# Tuning a nanobody against ribosomal protein L14e

The target is the 50S ribosomal protein L14e.

Target sequence: MILEKGRVCIVRRGRDFGKVCLILEAPKQKDFEIFVEGPKLKKCKKNVSHLWPLDLVVGSVKDIDKKVKI

Starting nanobody, numbered sequentially rather than by an antibody scheme: QVQLVEYGGGSVQAGGYLRLSCVASGSISGLDYDGWYRQAPGKERELVASIFNGRIILYADSVKGRFTISRDNAKNTVYLQMNSLKPEDTAVYYCAAGNMRGDPRYYWGQGTQVTVSS

In silico complex, binder last:
């Protein structure tokens, strides 16, 4: 799955394990960290390898709760 | 290795129902992500429903309100209850599983045919 703006992910490492978020901006070549934000996750950087991408792209954090049952 | 086997496919009339199950066996410790995907002839495979850790659930818009994903951890089995079936639901259905703390890859079943006739 492509890491792109609005890609919904689950955090798979660290203290935020299991939290749902979206990618705020597509990573540039060689970027290891990207900004994410979710319903229970304030905007922060995450290592791209710490994200599990889902088959869902949305326009905003508000759309996550409409599409994903938590 | 992980093996996934789908059960419950078949043919039904429009408006009918089916229940699919996917039984996981092998090195299944740590599996916490499950999904149902489908592929109709000439179309790309698409997500139908997924469930993480028994609680985070996502449905495709085309099936929301009609399909329900659930998991029985004791049996290492994931289910897809399919109600109000339409001819457009005709596809091969695949189950998928993953371990979010492990390697970021899916294990796949072989698929089961679902056919919905008018």
């Amino acid at each position: 799955m492509i890491l792109e703006k609005g890609r919904v992910c689950i955090v798979r490492r660290g203290r935020d394990f299991g939290k749902v978020c979206l990618i705020l901006e597509a990573p540039k070549q060689k970027d290891f960290e990207i900004f994410v934000e979710g319903p229970k996750l304030k905007k922060c950087k995450k290592n791209v390898s710490h994200l599990w991408p889902l088959d869902l792209v949305v326009g905003s954090v508000k759309d996550i709760d409409k599409k994903v049952k938590i | 290795q992980v093996q996934l086997v789908e059960y419950g496919g078949g043919s039904v009339q429009a408006g009918g129902y089916l229940r699919l199950s996917c039984v996981a066996s092998g090195s299944i410790s740590g599996l916490d992500y499950d999904g149902w995907y489908r592929q109709a002839p000439g179309k790309e495979r698409e997500l139908v429903a997924s469930i993480f850790n028994g609680r985070i659930i996502l449905y495709a818009d085309s099936v929301k309100g009609r399909f329900t994903i659930s998991r029985d951890n004791a049996k290492n089995t994931v289910y897809l209850q399919m109600n109000s079936l339409k001819p457009e639901d005709t596809a091969v259905y695949y189950c998928a599983a993953g371990n979010m703390r492990g390697d970021p890859r899916y294990y796949w079943g072989q698929g089961t045919q679902v056919t919905v006739s008018s």

All structures and binding outcomes here are computed predictions, and none was measured.

## 1. P104F

This mutant scored far below the starting design, which served as the template. In CDR3, the binder's P104 had rested against target R12, but with phenylalanine the complex could not be modelled with confidence. A large aromatic ring may fit poorly beside that target loop.

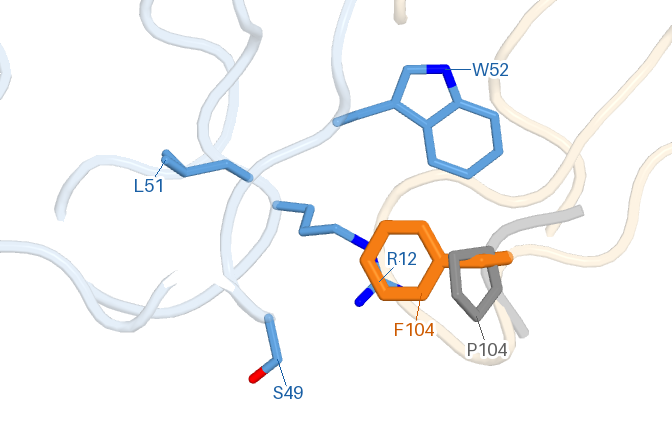
P104F laid onto the template's pose near target R12 and W52, with the old side chain gray, the new one orange and target residues blue. These views use one predicted model apiece and draw its polar contacts as dashes; the text follows the consensus of the predictions, so the two can differ.

## 2. Y33W/L58N

The pair fell far below the template. Binder Y33 in CDR1 had touched target L54, and binder L58 in CDR2 had touched target L56. The mutant had no reliable pose. Asparagine is a poor partner for leucine and tryptophan needs extra room, so either change could have been responsible.

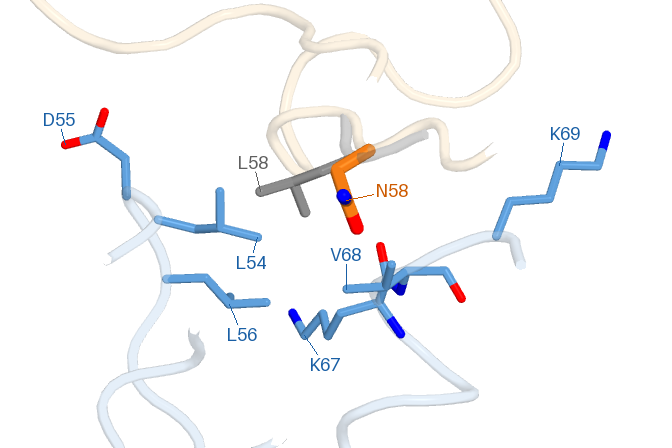
L58N laid onto the template's pose near target L54, D55 and L56.

## 3. I56L/Y106L

The score landed far below the template's. In CDR2, binder I56 had packed against target V20, while Y106 in CDR3 had both packed against and hydrogen-bonded to target W52. Leucine cannot make that bond, but with no dependable pose the cause remained open.

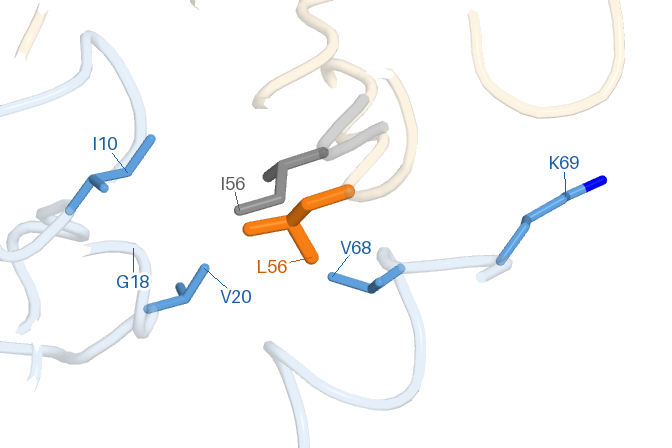
I56L with target I10, V20 and V68.

## 4. Y59I/P104D

This mutant also scored far below the template, and its placement was uncertain. Binder Y59 in CDR2 had only grazed target K67. Aspartate at 104 might seem a natural partner for target R12, but the opposite charge brought no evident benefit in this pair.

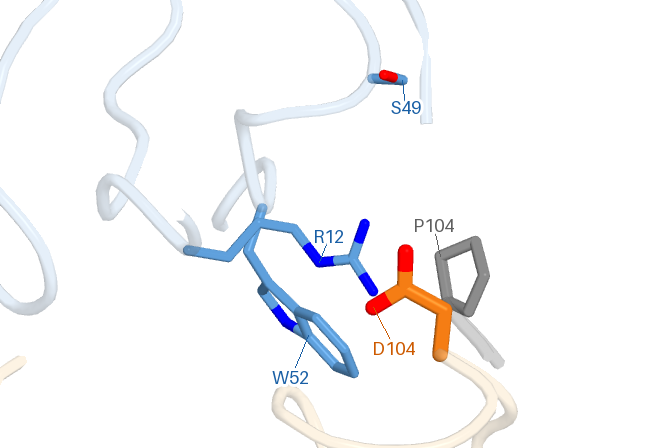
P104D laid onto the template's pose near target R12, S49 and W52.

## 5. Y33I

This single change put the score far below the template's. Binder Y33 had lain against target L54, and isoleucine gave no trustworthy pose. Hydrophobicity alone was apparently insufficient, perhaps because a short, branched side chain cannot fill in for a flat ring.

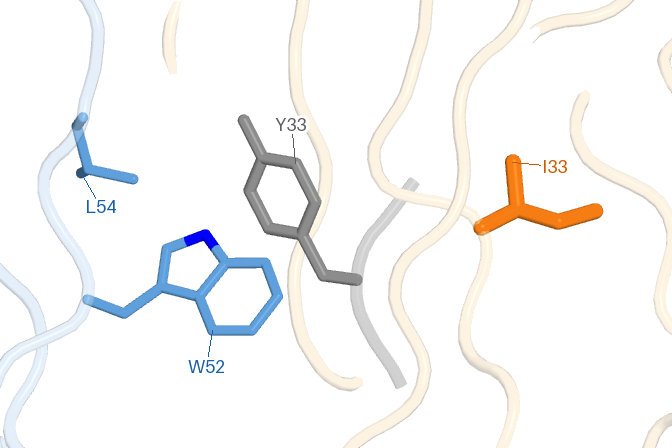
Y33I laid onto the template's pose near target W52 and L54.

## 6. F52L/I57H

Together these CDR2 changes scored far below the template. Binder F52 had covered target I10, F17 and G18, while binder I57 had packed against target K69 and shared a backbone hydrogen bond with it. No convincing pose emerged. Shrinking one hydrophobic side chain or making the other polar could each have loosened the loop's fit.

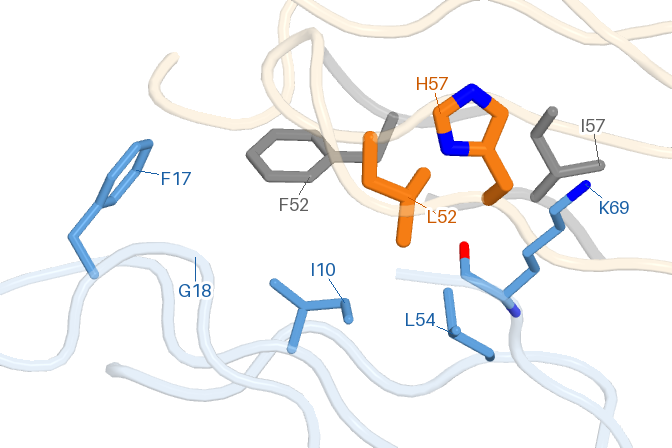
F52L/I57H with target I10, F17, G18 and K69.

## 7. R101Q

The mutant scored below the template. Glutamine kept both of arginine's contacts in CDR3, a backbone hydrogen bond to target R13 and packing on target F17. Elsewhere, binder M100 lost its backbone bond to target R13, and framework Y37 lost its bond to target D55. Arginine may have helped position the binder, though the local contacts did not show how.

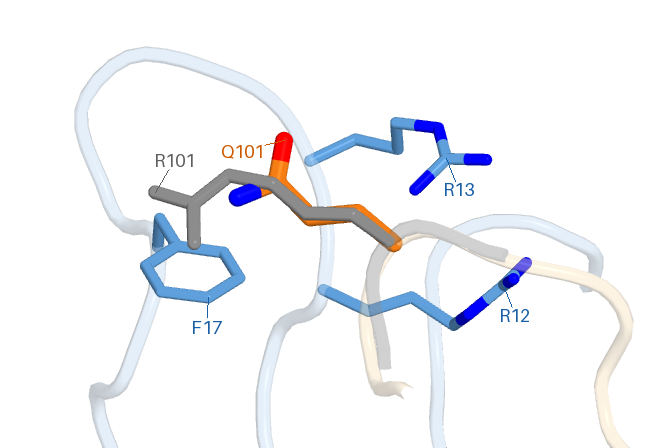
R101Q with target R12, R13 and F17.

## 8. Y33R

Arginine at 33 scored below the template. It packed on target W52, whereas tyrosine had touched target L54. Binder F52 shifted from target F17 toward target W52 and L54, and binder R55 gained a bond to the backbone of target G18. However, framework Y37 and L47 both let go of target D55, which may have outweighed the gains.

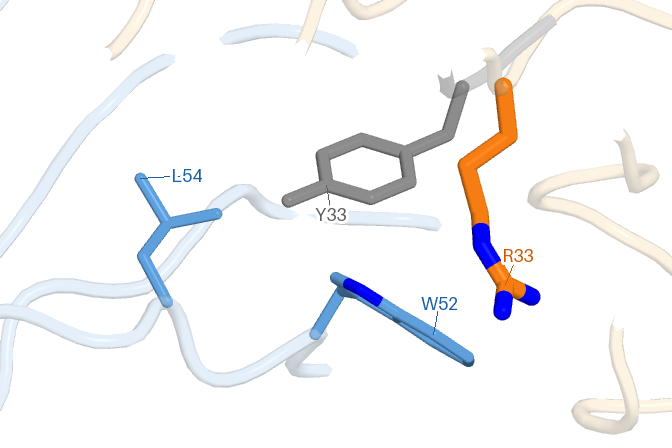
Y33R with target W52 and L54.

## 9. N99D/G102R

These CDR3 changes came in below the template. Binder N99 had brushed target R12 and W52, and aspartate made no lasting contact. Binder G102 had formed a backbone hydrogen bond to target R12, whereas arginine only skimmed R12 and R13. The binder's Y33 contact, Y37 bond and M100 bond to target R13 also disappeared. Neither change could be singled out.

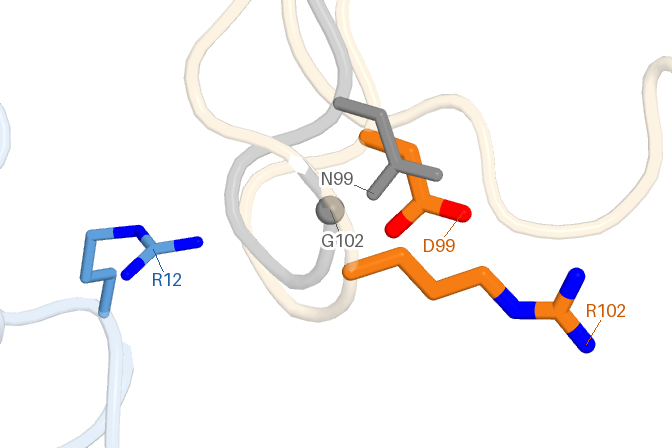
N99D/G102R beside target R12.

## 10. I56L/G102Q

The mutant scored below the template, although both sites kept their contacts. Leucine still met target V20 and added V68, and glutamine retained the backbone bond to target R12. The cost may have lain elsewhere, since binder Y33 left target L54 and binder M100 lost its bond to target R13.

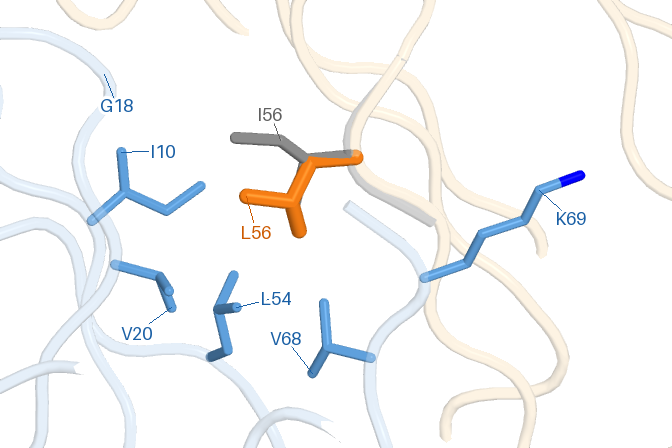
I56L with target I10, V20 and V68.

## 11. Y106K

This change scored above the template and was carried forward. Lysine had no steady target contact, giving up tyrosine's packing and hydrogen bond with target W52. Binder P104 and R105 now packed on that tryptophan, and binder M100 packed on target R12. Meanwhile, binder Y33 lost target L54, and Y37 and L47 lost target D55.

Removing the ring may have let CDR3 settle differently around target W52. Similar losses had accompanied lower scores earlier, so the contacts explained this result only in part.

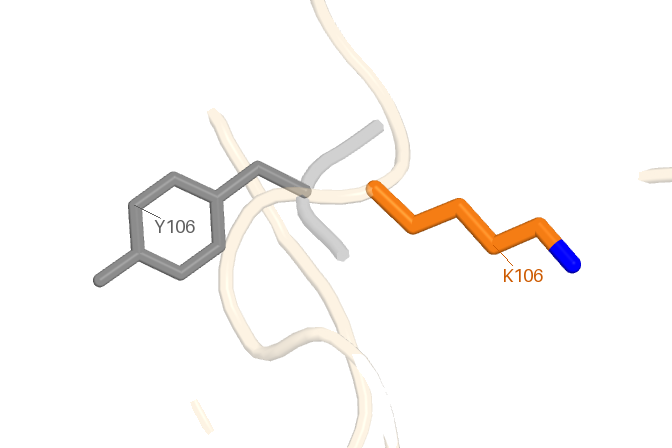
Y106K, with the old binder laid onto the new pose and no target residue close enough to be drawn.

## 12. Y33R/D103E

Against the new template, this pair scored far below. Binder Y33 had lightly touched target I10, W52 and L54, and arginine grazed only W52. In CDR3, glutamate remained as marginal to target R12 as aspartate had been. Binder P104 gained packing on R12, but framework D61 lost its salt bridge to target K67, a possible contributor to the drop.

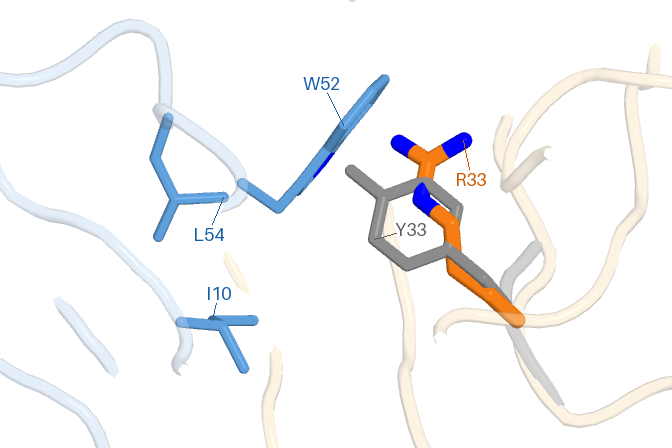
Y33R with target I10, W52 and L54.

## 13. N53L/G98A

The mutant scored above the template and replaced it. Neither original residue had held a steady contact. Now L53 in CDR2 packed on target F17 and G18, and A98 in CDR3 packed on target W52. Binder F52 moved off F17 and G18 onto target W52 and L54, and binder Y33 also reached W52, while M100 stopped packing on target R12.

Both changes put nonpolar carbon against aromatic target surface. That plausibly helped, although their shares could not be separated here.

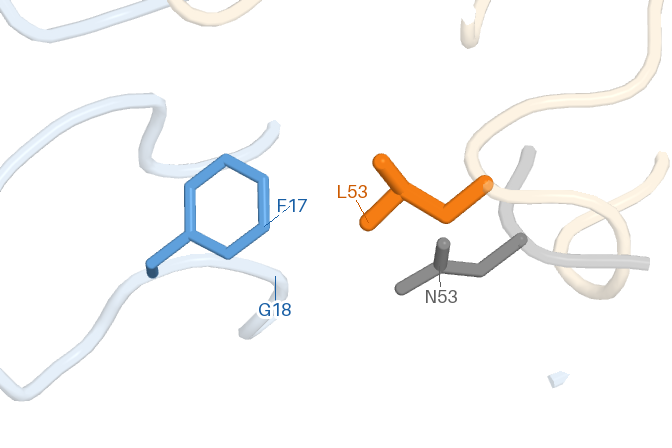
N53L with target F17 and G18.

## 14. L53S/I57V

These CDR2 changes dropped the score below the template's. Serine lost leucine's hold on target F17 and G18. Valine kept the backbone bond to target K69 but no longer packed against it. Binder F52 returned to F17 and G18, leaving target W52 and L54, and binder L58 also left L54. Both smaller side chains appeared to cover less of the target.

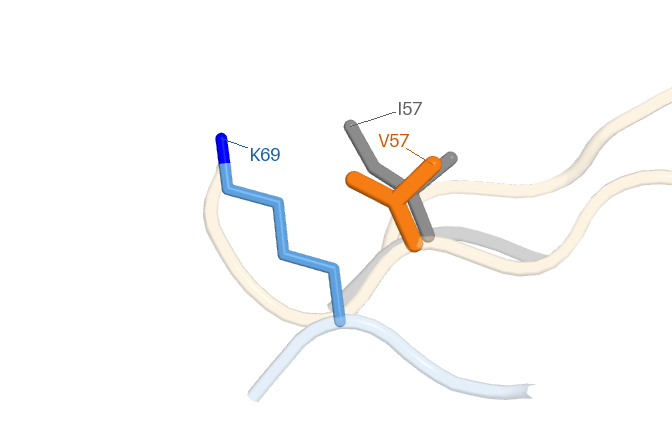
I57V beside target K69.

## 15. L53S

On its own, serine also scored below the template. It again made no steady contact, and binder F52 again traded target W52 and L54 for F17 and G18. This suggested a division of labor, in which leucine at 53 covered one hydrophobic patch and freed the phenylalanine to cover another.

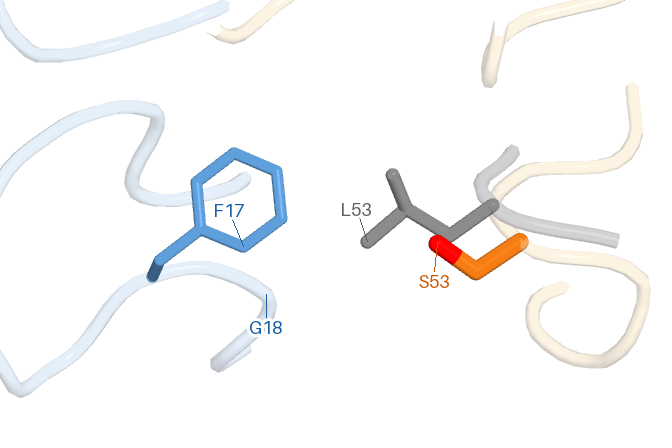
L53S with target F17 and G18.

## 16. A98F/G102W

The two aromatic changes scored far below the template. Phenylalanine still touched target W52, as alanine had, but tryptophan lost glycine's backbone bond to target R12 and found no steady partner. Binder Y33 and P104 both came away from W52. Added bulk at either site may have crowded CDR3.

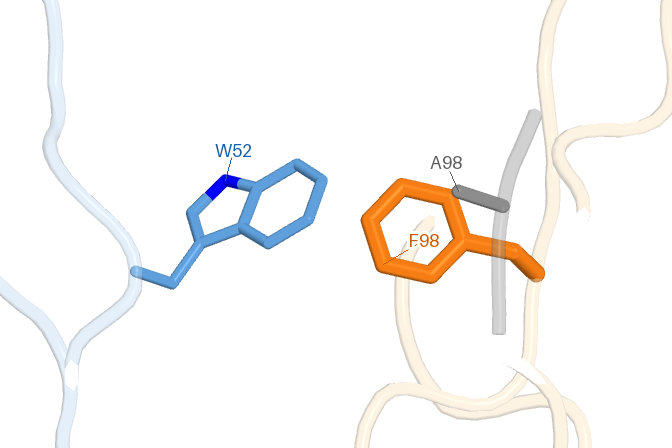
A98F beside target W52.

## 17. F52L/R55Y

This mutant ended up below the template. At binder position 52, leucine retained target I10 but lost W52 and L54. At binder position 55, also in CDR2, tyrosine exchanged arginine's bond to the backbone of target G18 for packing on target I70. Binder Y37 regained target D55 and M100 added packing on target R12 and F17, while L58 left target L54. The gains apparently did not make up for the losses.

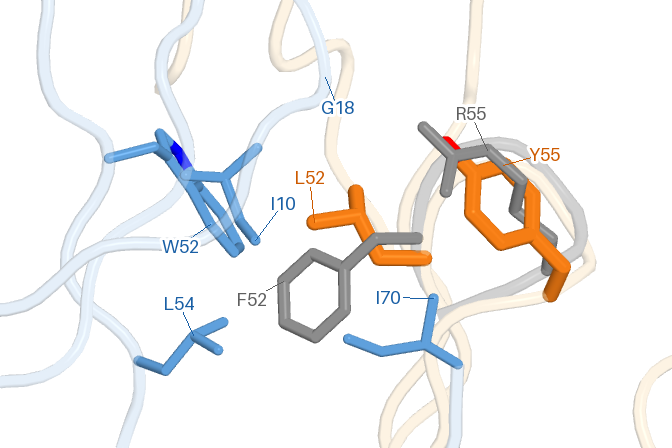
F52L/R55Y with target I10, G18, W52, L54 and I70.

## 18. F52L/A98G

The score fell far below the template's. Leucine again reached only target I10, and glycine gave up alanine's contact with target W52, so both changes uncovered that tryptophan. Binder M100 gained target F17, but the I57 backbone bond to target K69, the L58 contact with target L56 and the D61 salt bridge to target K67 all went. Poorer packing around W52 may have unsettled the wider interface.

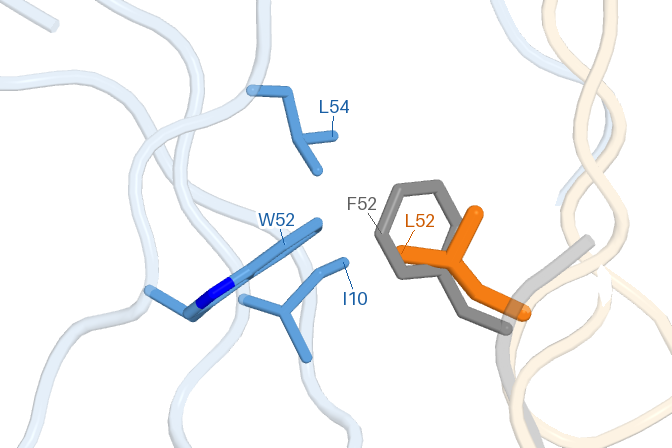
F52L with target I10, W52 and L54.

## 19. G102R/P104T

This pair scored above the template and was kept. Arginine gave up glycine's backbone bond to target R12, threonine gave up proline's packing on target W52, and each only brushed R12. The gains came elsewhere: binder D103 made a backbone bond to R12, K106 packed on W52, and Y37 bonded to target D55 again.

Replacing a glycine and a proline probably reshaped CDR3. G102R had scored lower alongside N99D in an earlier template, so its effect may depend on context, and neither change could take sole credit.

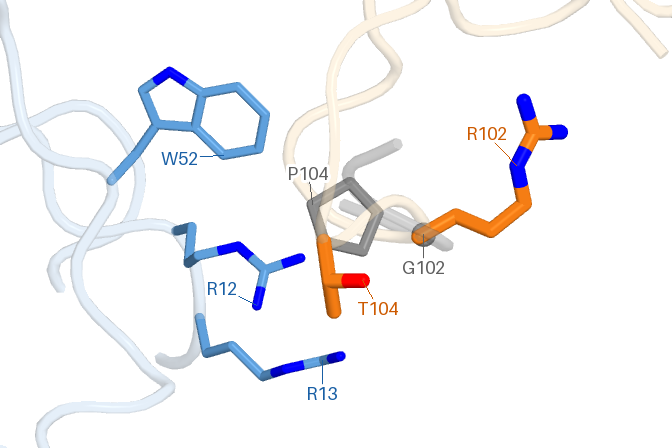
G102R/P104T with target R12, R13 and W52.

## The final design

The best design carried N53L/G98A/G102R/P104T/Y106K. It scored far above the starting nanobody, and its interface was predicted with confidence.

Final sequence: QVQLVEYGGGSVQAGGYLRLSCVASGSISGLDYDGWYRQAPGKERELVASIFLGRIILYADSVKGRFTISRDNAKNTVYLQMNSLKPEDTAVYYCAAANMRRDTRKYWGQGTQVTVSS

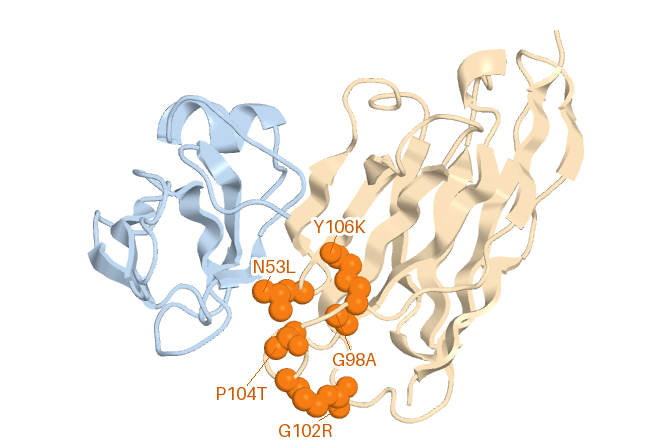
The whole final complex, with the target pale blue, the binder pale orange and the side chains that differ from the start as orange spheres.

## What this target wants from a binder

The predictions favored broad hydrophobic coverage by CDR2. Binder F52 spanned target I10, W52 and L54, and L53 covered target F17 and G18. Binder I56 met target I10 and V20, while L58 met target L54 and L56. An aromatic ring at 52 and aliphatic side chains at the other three positions suited this surface. Binder I57 added packing and a backbone bond at target K69.

In CDR3, the favored arrangement surrounded target W52 with the binder's small A98 and flexible M100 and K106. The target's R12 and R13 were held through backbone hydrogen bonds from binder M100, R101 and D103, with R101 also lying against target F17. In the framework, Y37 and L47 met target D55, and acidic D61 paired with target K67.

The predictions disfavored serine at binder position 53, glutamine at 101 and phenylalanine at 104. Every mutant that replaced Y33 or F52 also scored lower, although F52 was only changed in pairs. The same caution applied to leucine at 56 and to large aromatics at 98 and 102. Keeping every original contact was unnecessary, since two of the accepted mutants gave up direct CDR3 contacts while neighboring residues took over.